Interviewer: The target is an outer membrane protein beta-barrel domain-containing protein from Anaerospora hongkongensis.

Target sequence: MQFFQKMLILFLLTVASTTPAWAMQVNNLEEGESAAGVSFGDKTKSYYIESKIGEAFTLGLQGANWKNGYDITNLYGQFTLNGSEDMRGILGTKHLDASSRAYLGIIAQKELSSEWVSYTIGAIGRGFQELQVGVNYQINDRNYLNVSYLFLNHKGGSNDLDIGVTYKF

Starting minibinder: MIEEFLKFMKENKEFFKGLSIEAQMFVYFVLVKEARSQGKDAPEAKKELKELFKKYLELYKDKDDPNSKFTKNFFKLMLEKID

Predicted starting complex, target first:
């Protein structure tokens, strides 16, 4: 326990000196439900809204403001791959570094309990690759806490620890 | 990358036809937007998107719930942006 905590802290301190990035949230929505949230990385603030507009399709929009350079906009769709919310495909268009590009991704999630969900996201597009690992904790019927770690390769590697909250409605 | 993705779609047509109509519309929208980011046009993808939106409007012509209204307006806006 203490060894893994110390190694995690040292890893996070080392990573915090790199270029920040920000992560996608993974929600389990019923058809017609929406979610919106905010999250904070090292020097970034991000926000998103998504809605499950079809039985197996969620449409979303994410934006981020970054003091020292990038504005990111991500318009995305998530769709189930096998009739289960545990495996989803992602298709989106992400504005990075003054240009937009399409990308593809995969979500794999595991419900660890009624309140805890873990997930992994891999995504690839023109000039970037992402890997995200995260957990969602259900605080109550409408509110979730998210902690995630993003690895982004876009003109060099970067990583970020993000903490966020999501409201479901 | 567009040409490779279009080839993948053509080789896996039954899979993409199995997606919900909303997902299919979004796929074609992303293809049109990606083509434009490269200085190209995607007339076949625009045609497919327009045909799917007509089908969507017919399937949901009698639906008045907030979700259906949002979806209609979203894709109407998307079509206006790519015209």

Designer: All structures and binding outcomes here come from computer prediction, not from measurement.

Interviewer: The first trial edits the binder with E22R+F26L+V27A+K33R. How does it fare?

Designer: It comes out far behind the start in the prediction, with no reliable pose. In the start, binder F26 lies across target F57, L59, L75, Y76, G77 and L91, and binder V27 also meets L91. Shrinking both may leave that largely hydrophobic patch poorly covered. The arginines also alter binder E22, against target I53 and F57, and binder K33, against target T93, so blame is shared.

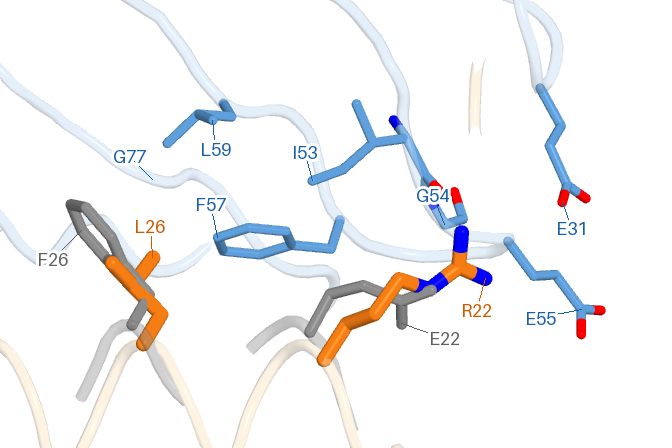
Binder edits F26L and E22R overlaid on the earlier pose near target I53, F57 and L59, with old side chains gray, new ones orange and target residues blue. Throughout, dashed lines are the polar contacts of just the one model drawn; a bond that most other predictions lack is treated as absent in the text.

Interviewer: What about F26Y+F74L?

Designer: This is a much poorer predicted binder than the start, and its placement is uncertain. Tyrosine adds a hydroxyl that may lack a partner in the greasy patch, while leucine removes binder F74's ring from target L59. Either could be responsible.

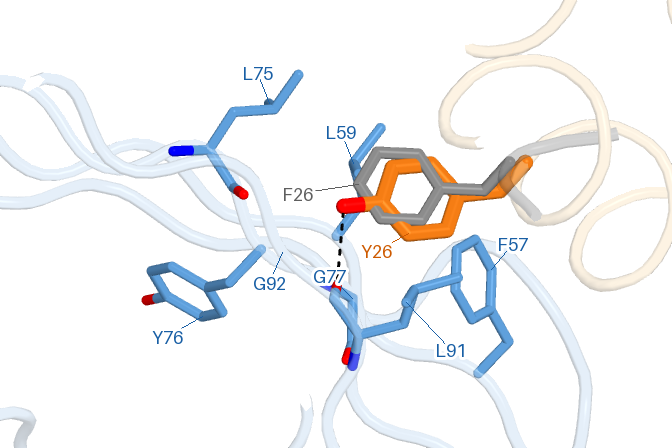
Binder edit F26Y with target F57, L59, L75 and L91.

Interviewer: And L19F+E34F?

Designer: The prediction puts it far behind, without a dependable complex. Binder E34 normally forms a salt bridge with target R126 and a hydrogen bond to the backbone of target A102, and a phenylalanine side chain can make neither. The ring replacing binder L19 might also crowd its partner, target F79.

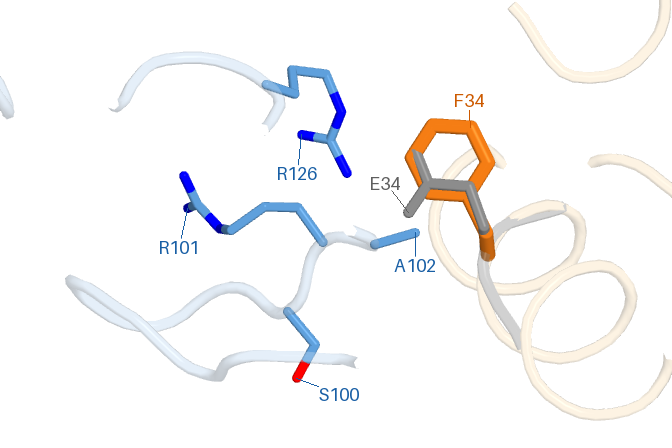
Binder edit E34F overlaid on the earlier pose near target A102 and R126.

Interviewer: Next is F26M+Q38E+K55E+N67S.

Designer: It falls far behind in the prediction and has no settled pose. Methionine lacks the flat face of binder F26, and serine may be too short to keep binder N67's hydrogen bond to the target I53 backbone. Those seem likelier causes than the charge edits, since binder Q38 only grazes target R126 and binder K55 has no lasting contact.

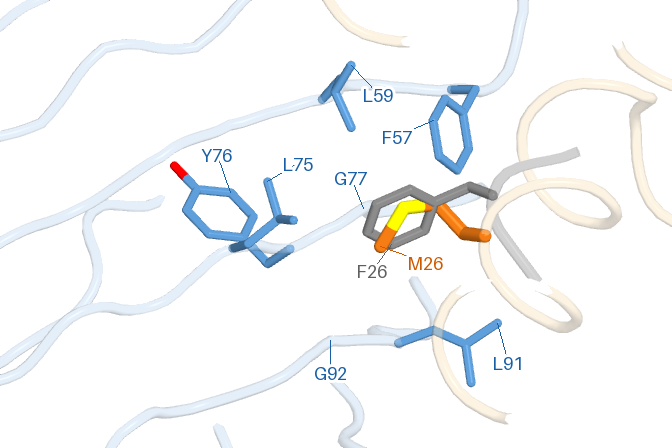
Binder edit F26M with target F57, L75, G77 and L91.

Interviewer: What does F26V+N67I do?

Designer: It gives a far poorer predicted binder that cannot be placed with confidence. Valine probably covers too little of the patch beneath binder F26, and isoleucine's side chain cannot hydrogen-bond to target I53. The start remains the running best.

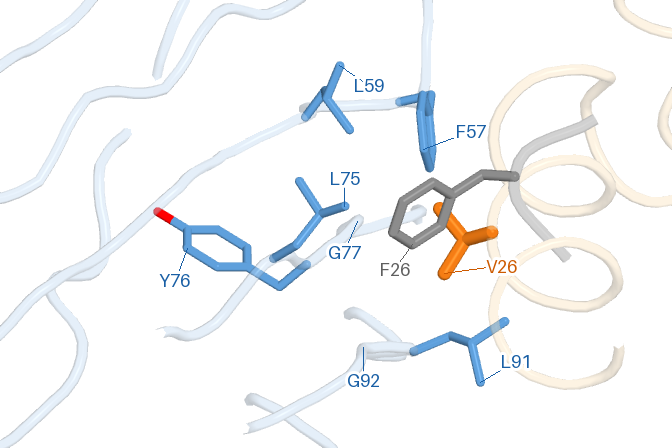
Binder edit F26V overlaid on the earlier pose near target F57, L59 and L91.

Interviewer: How about M9I+F26W+T71A+D83N?

Designer: This comes out ahead in the prediction and becomes the running best. Binder W26 keeps the phenylalanine's contacts and adds a hydrogen bond to the target L91 backbone, presumably through its ring NH. Binder A71 rests against target I53, which the threonine only brushed, while binder I9 and N83 make no steady contact.

Elsewhere, binder F75 gains target I53 and binder N67 gains target G32. Binder N67 and S37 lose their hydrogen bonds to target I53 and R126, respectively, and binder V30 leaves target A102. Tryptophan is a plausible contributor, but the trial does not isolate it.

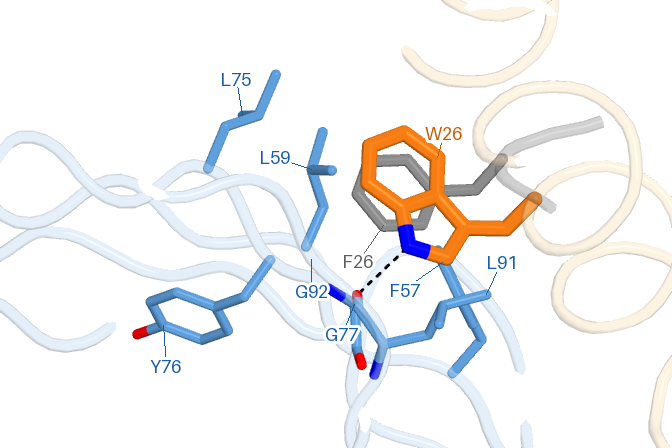
Binder edit F26W with target F57, L59, L75 and L91.

Interviewer: On that design, what follows from N67L+F75L?

Designer: Predicted binding is much poorer, and no convincing pose emerges. Binder N67 sits against target G32, and binder F75 against target I53. Leucine removes the polar amide from one and the ring from the other, so the fit at this end of the site may suffer.

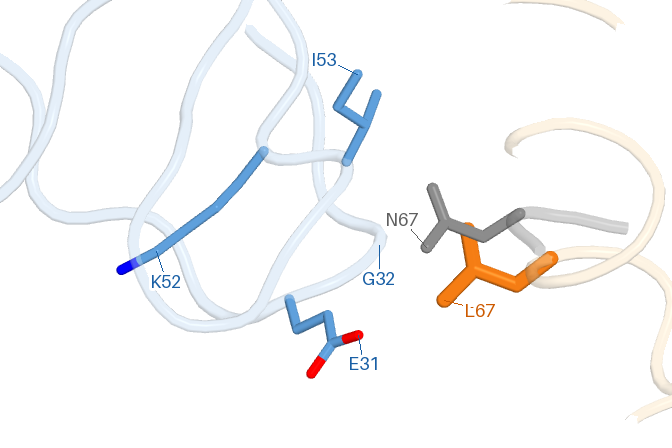
Binder edit N67L overlaid on the earlier pose near target G32 and I53.

Interviewer: And W26I+E34Q?

Designer: It comes out far behind the running best, with the predicted placement unresolved. Isoleucine offers neither binder W26's broad surface nor its hydrogen bond to target L91. Glutamine can still form hydrogen bonds, but lacks the charge that pairs binder E34 with target R126. Both losses could matter.

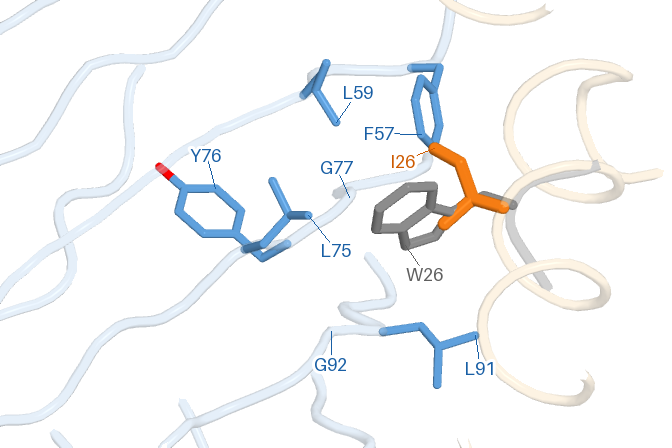
Binder edit W26I overlaid on the earlier pose near target F57, L75 and L91.

Interviewer: Then comes F53Y+I82V.

Designer: That is a better predicted binder, and both edits carry forward. Neither binder position has steady target contact before or after. Binder N67 regains its contact and backbone hydrogen bond with target I53, which could reflect a small shift in the binder's helices, but the edited residues offer no direct explanation.

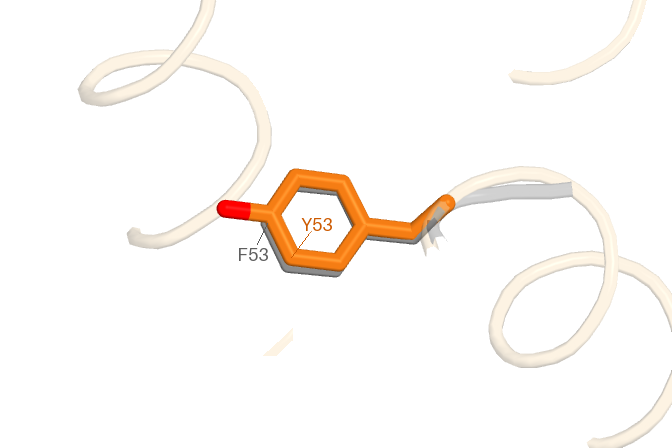
Binder edit F53Y, with no target residue near enough to draw.

Interviewer: What happens with I2V+N73K?

Designer: It comes out ahead in the prediction, making it the new running best. Neither the old nor the new binder side chains touch the target consistently, so the contacts leave this gain unexplained.

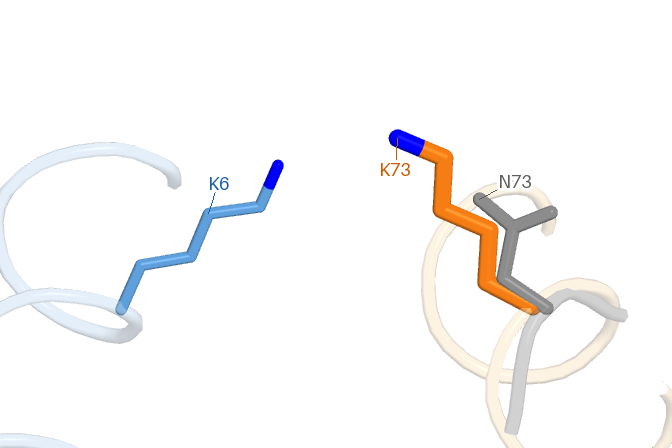
Binder edit N73K near target K6, with the old binder overlaid on the new pose.

Interviewer: How does V27M+F75S compare?

Designer: It is a far poorer predicted binder, lacking a trustworthy pose. Binder F75 now lies against target I53 and F57, and a small polar serine would leave them less covered. Methionine may also be too long for the place binder V27 occupies beside target L91.

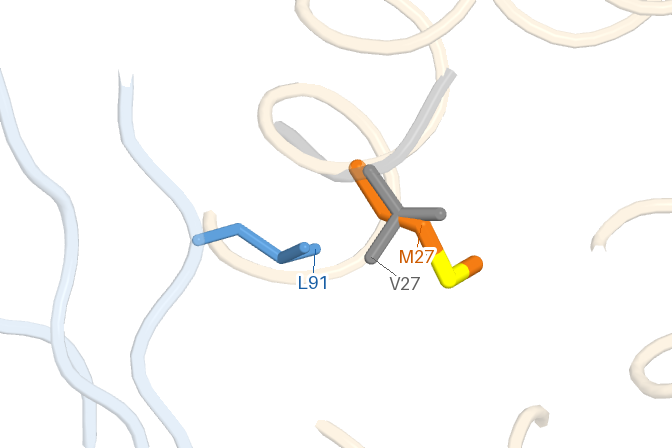
Binder edit V27M beside target L91.

Interviewer: What about L19Q+F74Y?

Designer: The prediction places it far behind and finds no clear docking arrangement. Both edits bring polar groups into hydrophobic contacts, binder L19 with target F79 and binder F74 with target L59. Burying an amide or hydroxyl without a partner is costly, which may be the trouble here.

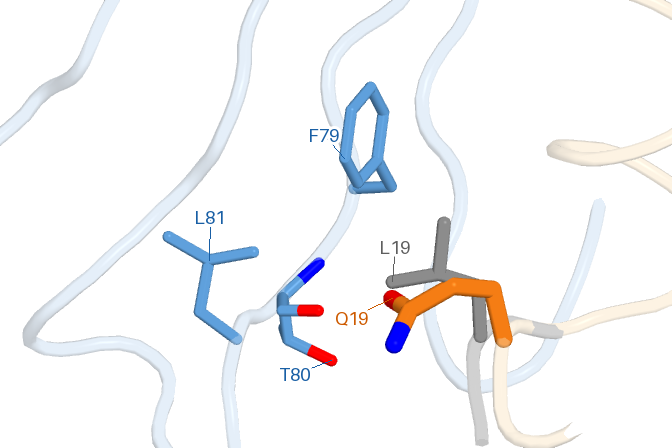
Binder edit L19Q near target F79, T80 and L81.

Interviewer: And F5M+Y60K?

Designer: This one comes out ahead in the prediction and takes over as the running best. Binder F5 only skims target L104 by this stage, and methionine does the same. Binder K60 just reaches target E31, where tyrosine had no steady contact, so a weak charge attraction is possible. Binder M1 also gains target A102, and binder F70 regains target L59. The benefit may be indirect.

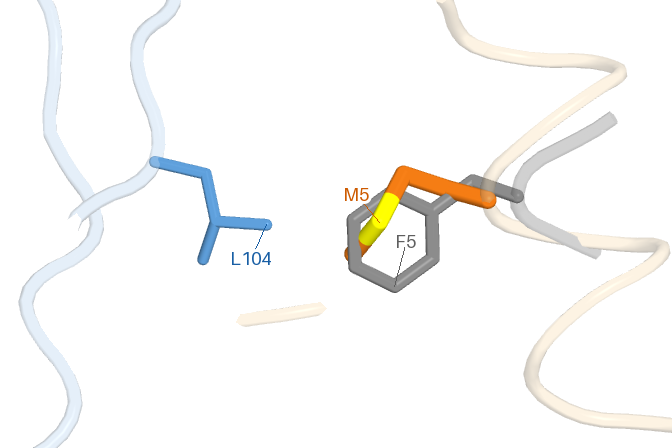
Binder edit F5M beside target L104.

Interviewer: Next, L19N+E22S+F70D+F75M.

Designer: It is a much poorer predicted binder, with no credible pose. Asparagine puts a polar group where binder L19 meets target F79, and aspartate puts a charge where binder F70 covers target I53 and L59. Binder E22 is shortened beside target F57, and binder F75 loses its ring beside target I53. Together these probably dismantle much of the hydrophobic contact.

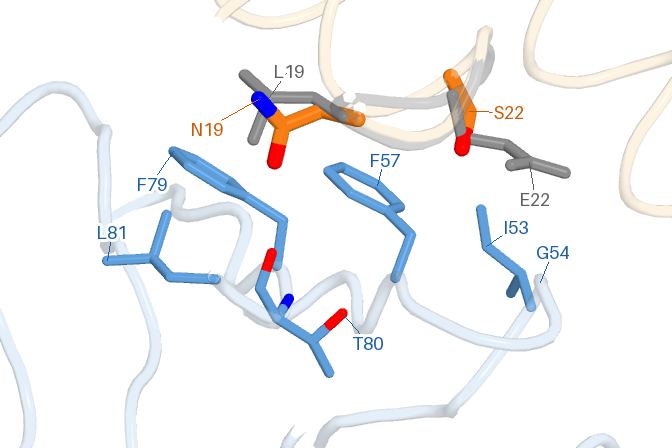
Binder edits L19N and E22S overlaid on the earlier pose near target F57 and F79.

Interviewer: What is the result of E34K+F74P?

Designer: It comes out far behind, and the prediction cannot position it reliably. Replacing binder E34 with lysine sets a positive charge where the salt bridge to target R126 was. Proline takes binder F74's ring away from target L59 and may kink the helix as well.

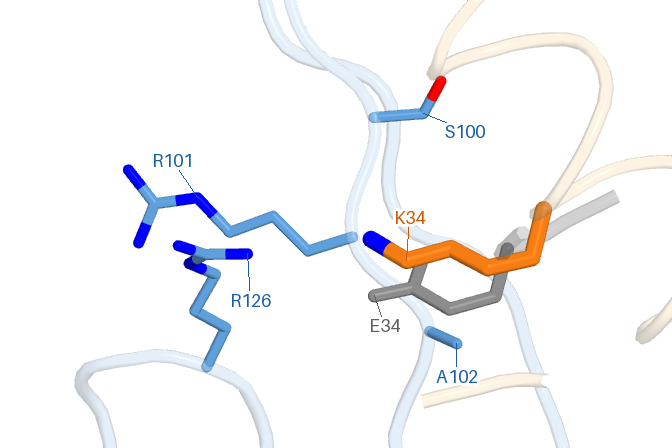
Binder edit E34K near target A102 and R126.

Interviewer: And F15Y+E22Q+A23E+Q38K?

Designer: Predicted binding is far poorer, with the pose left in doubt. Binder A23 tucks against target F57 and F79, where a larger, charged glutamate probably fits badly. Other suspects are the hydroxyl added to binder F15 beside target L81, the lysine replacing binder Q38 near target R126, and the charge removed from binder E22 beside target F57.

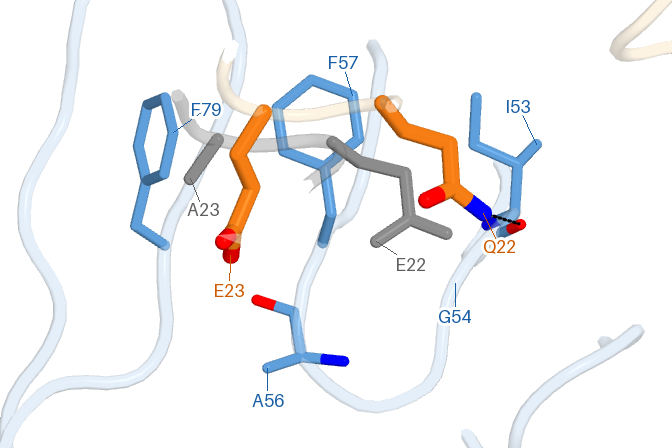
Binder edits E22Q and A23E near target I53, F57 and F79.

Interviewer: How does W26F+E34L do?

Designer: It comes out far behind in the prediction, though it does keep a pose. Binder F26 still covers most of the patch but loses target L59 and the hydrogen bond to target L91. Binder L34 hardly reaches target A102 and makes neither of the glutamate's polar bonds, and binder M1 loses A102 too. Since phenylalanine is tolerated in the start, losing E34 may account for much of the drop, though the edits are not separated.

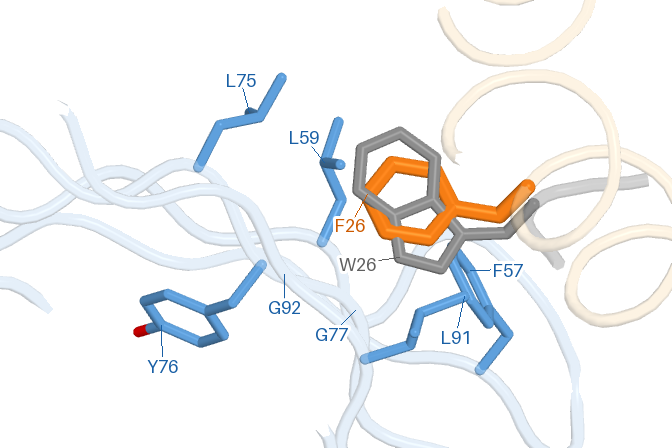
Binder edit W26F with target F57, L59, L75 and L91.

Interviewer: Which design is best overall?

Designer: The one carrying I2V+F5M+M9I+F26W+F53Y+Y60K+T71A+N73K+I82V+D83N. It is a far better predicted binder than the start, with a confidently modelled interface.

Its sequence is: MVEEMLKFIKENKEFFKGLSIEAQMWVYFVLVKEARSQGKDAPEAKKELKELYKKYLELKKDKDDPNSKFAKKFFKLMLEKVN

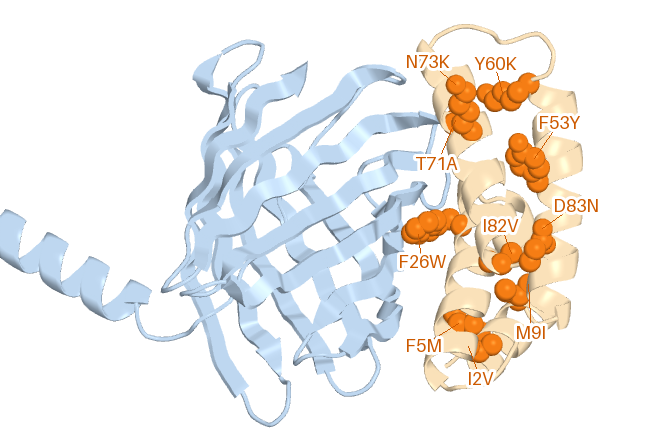
The final complex, with the target pale blue, the binder pale orange and side chains that differ from the start as orange spheres.

Interviewer: What does this target want from a binder?

Designer: The predictions favor broad hydrophobic coverage of its strands, with a few well-placed polar bonds. At the center they favor tryptophan at binder position 26, spanning target F57, L59, L75, Y76 and G77 and hydrogen-bonding to the L91 backbone. Around it, binder F15 and L19 cover target L81 and F79, and binder V27 and V30 meet target L91. Binder F70, F74 and F75 cover target I53 and L59 between them, while small alanines at binder positions 23 and 71 suit close approaches.

They also favor binder E34, bonded to target R126 and the A102 backbone, and binder N67, bonded to the target I53 backbone. Every variant replacing either falls far behind in the prediction.

The changes to avoid appear to be losing the ring at binder position 26, adding polar or charged groups to the hydrophobic contacts, and removing or reversing binder E34's charge. Because every trial combines edits, these preferences are inferences about individual positions.